# Mutating a nanobody against an MCM AAA-lid domain-containing protein

A histidine sits on one of the target's helices, surrounded by acidic side chains and close to a short strand and its loops. This is the binding site on an MCM AAA-lid domain-containing protein from Tetrapoda, and the binder is a 125-residue nanobody. Everything said here about structures and binding comes from computation, not measurement.

Target: MSATARKRKEELAQALKKLIQSKGKTPALKYQQLFEDLRAQSDSAITKDMFDEALHALADEDYLTVTGKTVRLL

Starting nanobody: QVQLQESGGGLVQAGGSLRLSCAASGRTRIDYGMGWFRQAPGKEREFVAAIDYDGSSTKYVDSVKGRFTISRDNSKNTVYLEMNSLKPEDTAVYYCGAFGIGSMDEVSPSSIYYWGQGTQVTVSS

The predicted pose of the binder on its target:
């Protein structure tokens, strides 16, 4: 993976983390709604692949889990 | 991390059948879609079939439609590829791979977070 691609992935993961934090103490978040919210706040097109990469990165940090279509903070 | 292990490959005559298995183990935080890919000598790894995390949707490359069936048993953390009416051009190393649920519409090797080791399928004429 190139240095540019790694930086893009890290930046999107941090943007997603900030978005989740802005929702307060919500026990569970819907995958599709979270995806649409992230896309709506971005000037560039956010694909589901990019969103999944961000979720995977946050899950690797033990920040969240994804079970089915439900995202939960840890 | 997730470990994937394929099994069920072997040598079979054209027109024959094989069933491949992909067993997953290890810690996960995310439900994944699962796919089968294959790589013939001198060629790039190509998509064969995919199944969504809950088994509700499947996709196939055109050359295997009607001959191959992907399925999963989540109680066993295992994905299967039933291969029927095998042809010599199906000869390849077959790999299973895990991908994020949003990639189901267009799965490629770049979508895969974890790869298995591969199992050889050889179809003789």

Numbering runs sequentially along each chain, not by an antibody scheme. Every mutation is in the nanobody, and each mutant is built from and compared with the best design so far.

## Tyr113Met

Q: How does Tyr113Met affect complex formation?

A: It is predicted to leave it about the same, so Tyr113 stays. This CDR3 tyrosine hydrogen-bonds to the backbone of target Asp52 and Glu53 and rests on target His56. Methionine keeps only the His56 contact, and binder Tyr32 loses that histidine. New contacts, including binder Ser111 with target Asp49, may compensate.

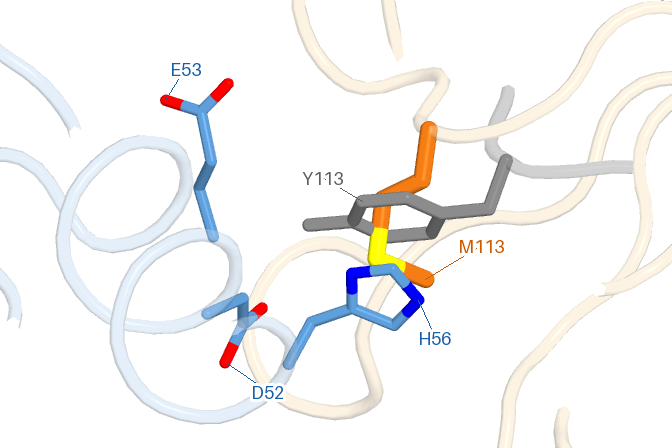
Tyr113Met beside target Asp52, Glu53 and His56, with the old side chain gray, the new one orange and target residues blue. The close-ups each come from a single predicted structure, whose polar contacts are dashed; the text follows the consensus of the predictions, so the two can differ.

## Ser103His

Q: Which way does affinity move with Ser103His?

A: Downward, by prediction. In CDR3, serine hydrogen-bonds to target Asp49 and, through its backbone, to target Asp52. Histidine merely lies against them, and binder Ile101 and Gly102 lose target Tyr31. The ring probably crowds the loop.

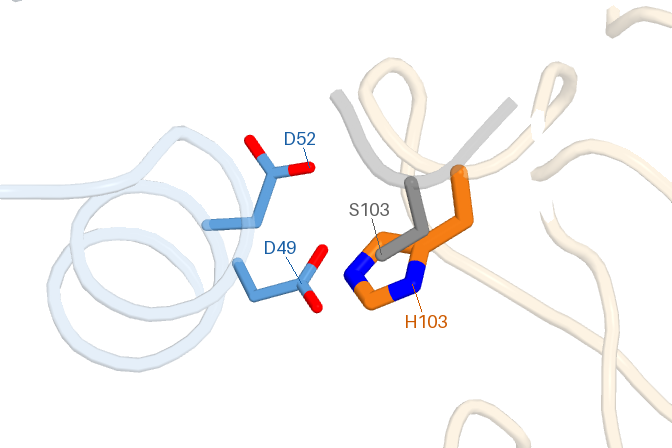
Ser103His with target Asp49 and Asp52.

## Arg27Leu

Q: What affinity change is expected for Arg27Leu?

A: A decrease. This CDR1 arginine forms a salt bridge with Asp62 in a target loop, which leucine cannot do. The lost charge may matter, but the mutant cannot be placed reliably on the target.

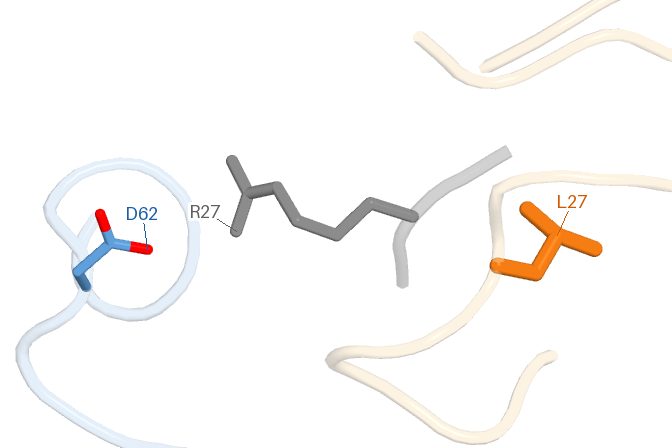
Arg27Leu, laid onto the earlier design's pose, with target Asp62.

## Tyr32Phe and Tyr53Trp

Q: Are Tyr32Phe and Tyr53Trp worth making together?

A: Probably not, as binding is predicted to fall. In CDR1, Tyr32 touches and hydrogen-bonds to target His56, whereas phenylalanine holds no lasting contact. In CDR2, tryptophan sits on target Gly68 as tyrosine does. Binder Ile30 also loses target Ala59. Neither mutation can be blamed alone.

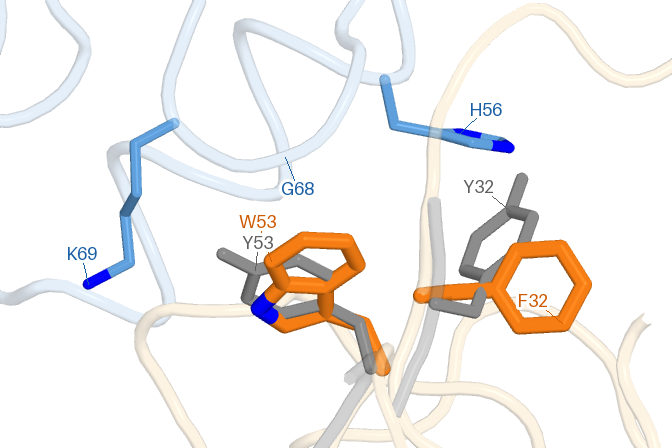
Tyr53Trp and Tyr32Phe with target His56, Gly68 and Lys69.

## Tyr53Trp, Ile101Thr and Tyr113Phe

Q: What do Tyr53Trp, Ile101Thr and Tyr113Phe do to complex formation?

A: They are predicted to favour it, and all three are carried forward. Trp53 stays on target Gly68. In CDR3, Thr101 keeps isoleucine's contacts with target Tyr31 and Lys69, adding hydrogen bonds to the target's Gly68 backbone and, through its own backbone, to Asp52. Phe113 trades hydrogen bonds for packing along target Asp52, Glu53 and His56. Binder Asp105 gains a salt bridge with target Lys48.

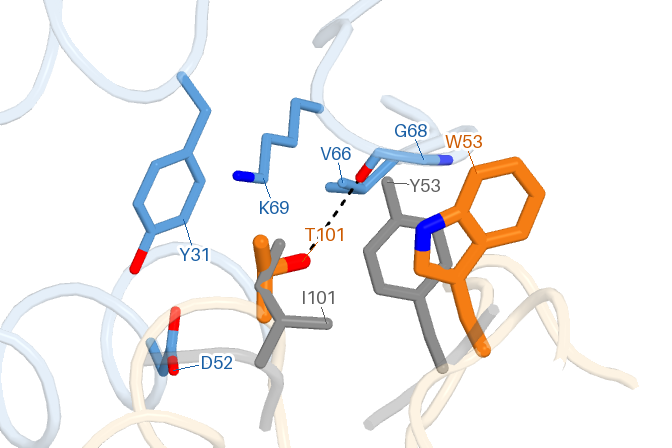
Ile101Thr and Tyr53Trp with target Tyr31, Asp52, Val66, Gly68 and Lys69.

## Arg27His and Gly102Asn

Q: Where do Arg27His and Gly102Asn take affinity?

A: Down, in the prediction. His27 drops the salt bridge with target Asp62. In CDR3, the Gly102 backbone hydrogen-bonds to target Tyr31 and Asp52, while asparagine only grazes target Tyr31 and Lys69. The bridge from binder Asp105 to target Lys48 also goes. Either mutation could be responsible.

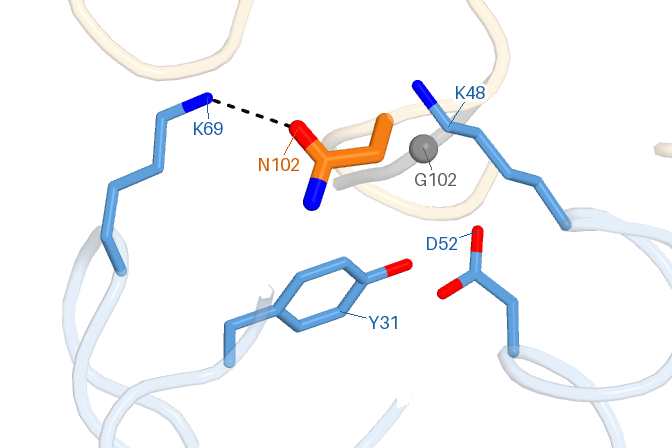
Gly102Asn with target Tyr31, Lys48, Asp52 and Lys69.

## Phe113Tyr

Q: What change in affinity is expected from Phe113Tyr?

A: A large decrease. Tyrosine regains hydrogen bonds to the backbone of target Asp52 and Glu53 but no longer packs against Asp52. Its hydroxyl may cost more to strip of water than those bonds repay, though the contacts hardly explain so large a drop.

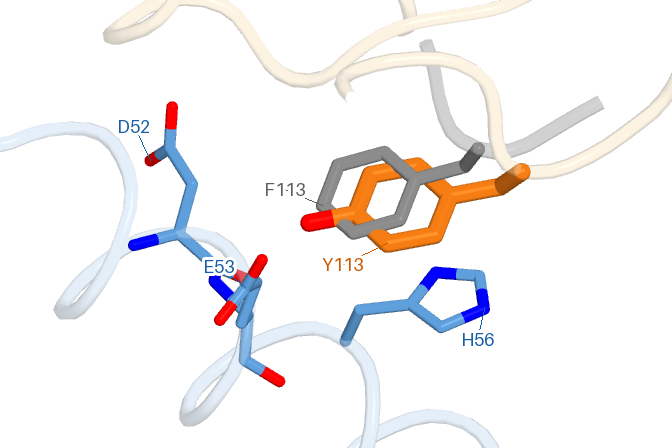
Phe113Tyr with target Asp52, Glu53 and His56.

## Val107Pro

Q: Is Val107Pro worth it?

A: Probably, yes. A gain in binding is predicted, and proline is kept. Neither residue at this CDR3 position holds a steady target contact, so contacts offer no explanation. Proline restricts the backbone and may steady the loop.

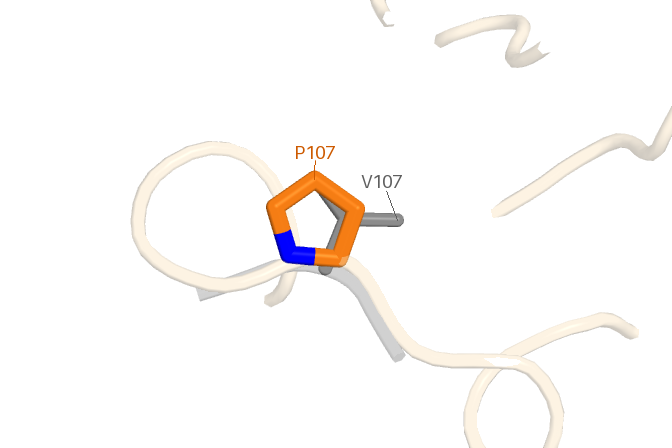
Val107Pro, with no target residue close enough to draw.

## Gly102Leu and Ser111Lys

Q: How does complex formation respond to Gly102Leu and Ser111Lys?

A: It is predicted to be disfavoured. Leu102 reaches target Tyr31, Phe35, Lys48, Phe51 and Asp52 but loses glycine's backbone bond to Tyr31. Also in CDR3, Lys111 replaces a hydrogen bond to target Asp49 with a salt bridge. Binder Thr101 loses its backbone bond to target Asp52, so the added contacts may come at the expense of loop fit.

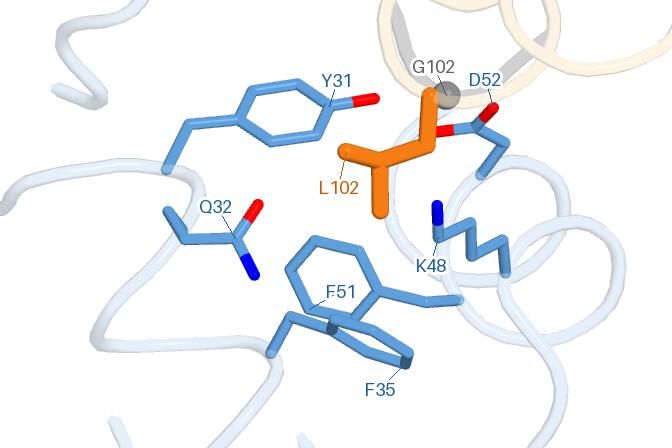
Gly102Leu with target Tyr31, Gln32, Phe35, Lys48, Phe51 and Asp52.

## Arg27Tyr, Arg29Val and Thr101Phe

Q: In which direction do Arg27Tyr, Arg29Val and Thr101Phe move affinity?

A: Steeply downward, by prediction, and no dependable pose emerges. Both CDR1 salt bridges to target Asp62 become impossible. Arg29 otherwise lies across target Ala59, Thr65 and Leu74 and pairs backbones with target Val66. Phe101 adds bulk where threonine meets target Tyr31 and Lys69. The three effects cannot be separated.

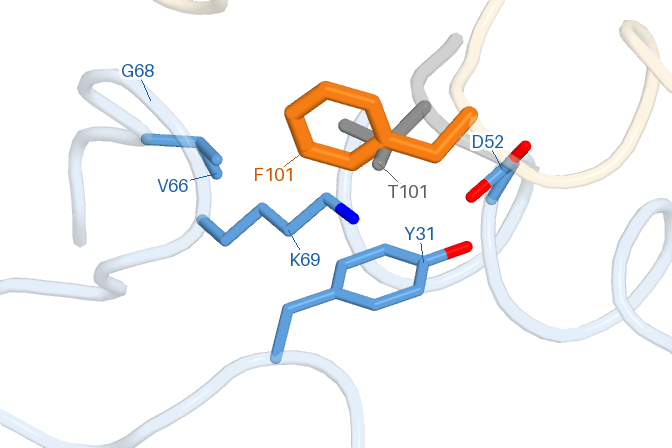
Thr101Phe with target Tyr31, Asp52, Val66, Gly68 and Lys69.

## Asp31Val

Q: What is the expected affinity change for Asp31Val?

A: An increase, and valine is carried forward. This CDR1 position keeps its backbone bond to target Val66 and its packing on Thr67, losing a hydrogen bond to the Gly68 backbone. Binder Thr101 now bonds to that backbone, and binder Trp53 gains target Thr67. Valine favours an extended backbone, which plausibly suits pairing with the target's strand.

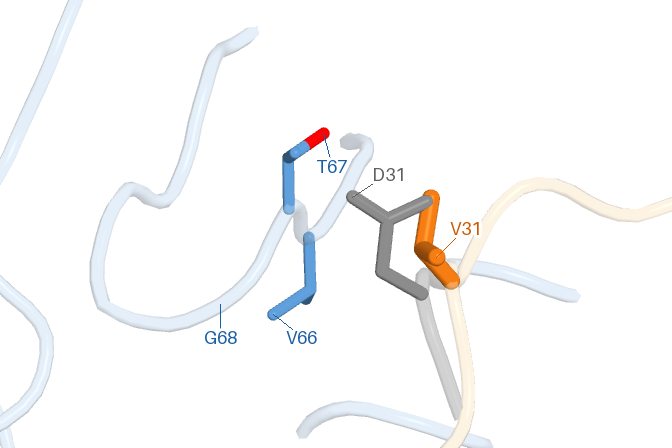
Asp31Val with target Val66, Thr67 and Gly68.

## Met104Trp

Q: Does Met104Trp pay off?

A: Probably not, as binding is predicted to fall sharply. Neither side chain at this CDR3 position steadily touches the target. Yet binder Arg29 loses target Ala59 and Leu74, and binder Val31 loses its backbone bond to target Val66. The bulky ring may shift CDR1 indirectly.

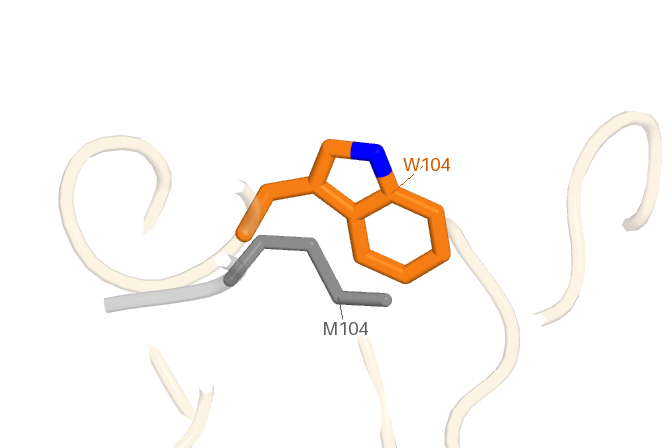
Met104Trp, with no target residue near enough to show.

## Thr101Phe

Q: What does Thr101Phe alone do to complex formation?

A: It is predicted to disfavour it strongly. The ring spreads over target Tyr31, Asp52, Leu55, His56 and Val66, but threonine's bond to the target Gly68 backbone disappears. So do the bonds from binder Gly102 to target Tyr31 and from binder Ser111 to target Asp49. The ring seems to displace its neighbours.

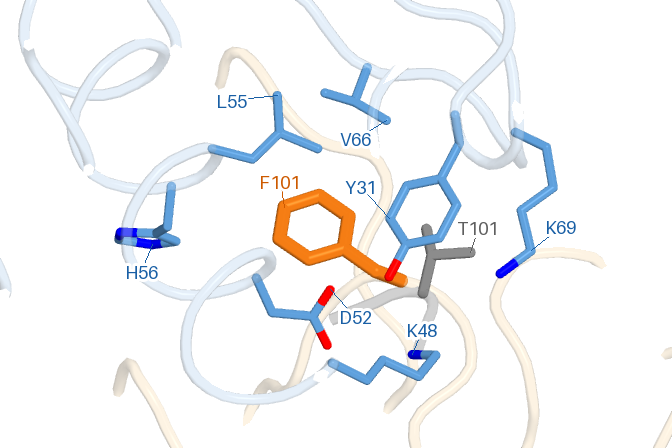
Thr101Phe with target Tyr31, Lys48, Asp52, Leu55, His56, Val66 and Lys69.

## Gly102Leu

Q: Which way does Gly102Leu alone move affinity?

A: Far downward, in the model. Leucine again touches target Tyr31, Phe35, Lys48, Phe51 and Asp52 while losing the backbone bond to Tyr31. Asparagine lacks that bond too, suggesting that the loop needs glycine's small size or flexibility to make it.

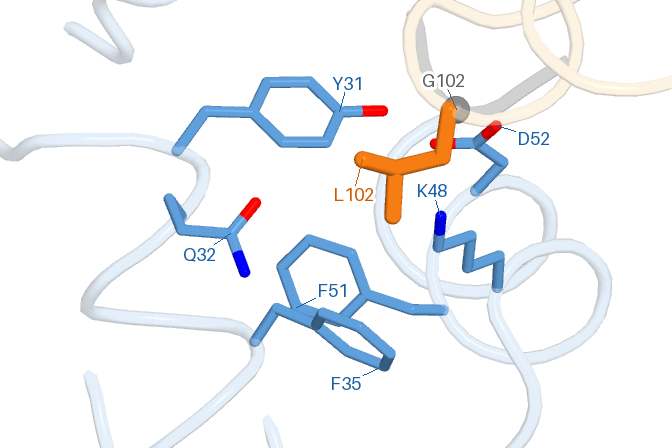
Gly102Leu with target Tyr31, Gln32, Phe35, Lys48, Phe51 and Asp52.

## Tyr32Phe and Ser103Ala

Q: What affinity change is expected from Tyr32Phe with Ser103Ala?

A: An increase, and both are kept. Phe32 gives up the hydrogen bond to target His56 but, unlike in the earlier pairing, stays against its ring. Ala103 loses the bond to target Asp49 and only brushes Asp49 and Asp52. Binder Thr101 gains packing on target Gly68. Both hydroxyls appear dispensable here, though neither mutation earns the credit alone.

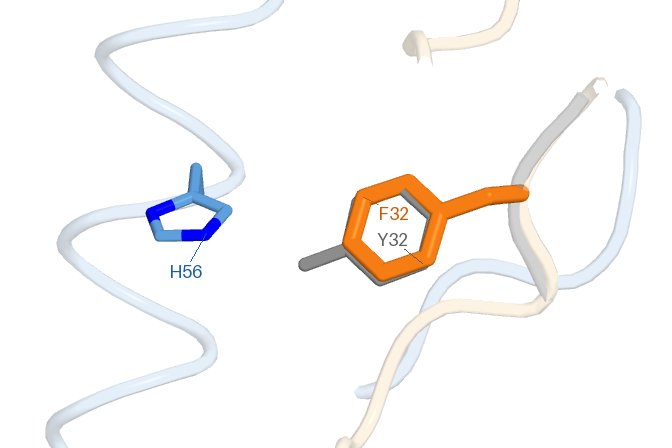
Tyr32Phe with target His56.

## Arg29Ser and Tyr114Phe

Q: Are Arg29Ser and Tyr114Phe worth making?

A: Probably not. A large loss of binding is predicted, with no trustworthy pose. Serine lacks arginine's charge for target Asp62 and its reach across Ala59, Thr65 and Leu74. In CDR3, phenylalanine lacks the hydroxyl with which Tyr114 can bond to target His56. Either loss could contribute.

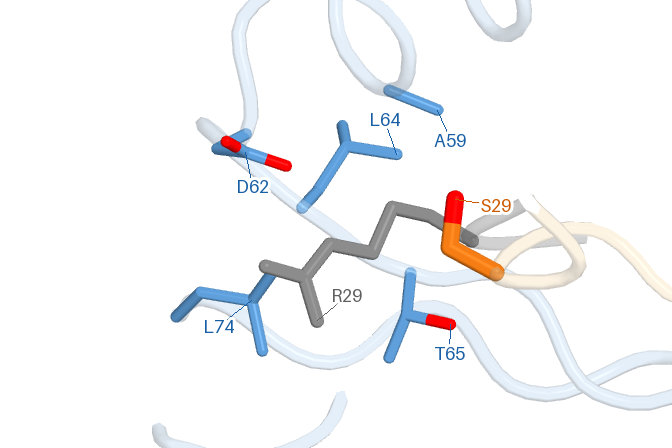
Arg29Ser with target Ala59, Asp62, Leu64, Thr65 and Leu74.

## Thr101Ile, Glu106Ser and Pro107Ile

Q: How do Thr101Ile, Glu106Ser and Pro107Ile affect complex formation?

A: They are predicted to disfavour it strongly. Ile101 packs on target Tyr31, Val66, Gly68 and Lys69 and gains a backbone bond to Asp52, but loses the bond to the Gly68 backbone. CDR3 positions 106 and 107 have no steady target contact before or after. Losing the hydroxyl, the proline or the charge might each matter.

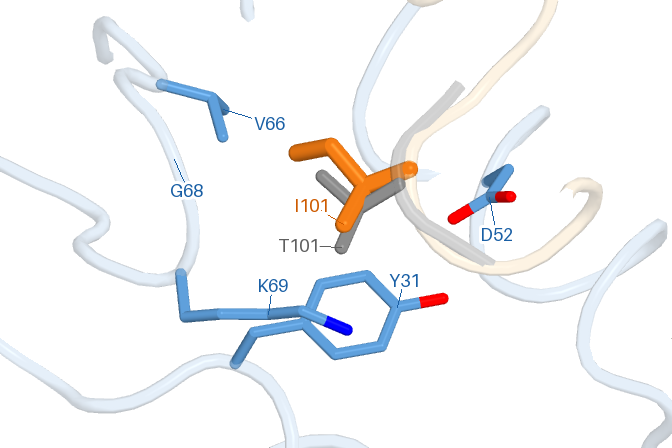
Thr101Ile with target Tyr31, Asp52, Val66, Gly68 and Lys69.

## What this target wants from a binder

The best design overall carries Asp31Val, Tyr32Phe, Tyr53Trp, Ile101Thr, Ser103Ala, Val107Pro and Tyr113Phe. It is predicted to bind far better than the start, with a confidently modelled interface.

Final nanobody: QVQLQESGGGLVQAGGSLRLSCAASGRTRIVFGMGWFRQAPGKEREFVAAIDWDGSSTKYVDSVKGRFTISRDNSKNTVYLEMNSLKPEDTAVYYCGAFGTGAMDEPSPSSIFYWGQGTQVTVSS

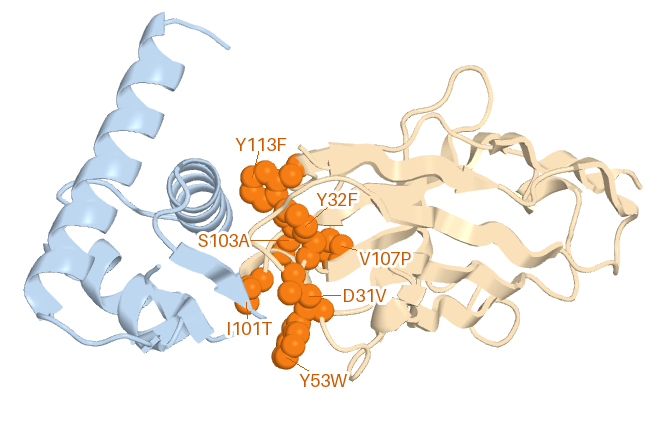
The final complex, with the target pale blue, the binder pale orange and side chains that differ from the start as orange spheres.

The predictions favour a CDR1 that pairs backbones with target Val66, using a long, positive Arg29 that reaches target Asp62 and nonpolar Ile30 and Val31. Binder Trp53 covers target Thr67 and Gly68. Around target His56 they favour aromatic rings: binder Phe32, Phe113 and Tyr114, with no hydroxyl at 113.

In CDR3 they favour a small, polar Thr101 by target Gly68, glycine at 102 for backbone bonds to target Tyr31 and Asp52, a small residue at 103 and proline at 107. Binder Asp105 and Ser111 supply polar partners for target Lys48 and Asp49.

The predictions discourage extra bulk at binder positions 101 to 104, even when it adds contacts. They also discourage replacing either CDR1 arginine, although Arg27 makes no steady contact in the final model and Arg29 is never changed alone.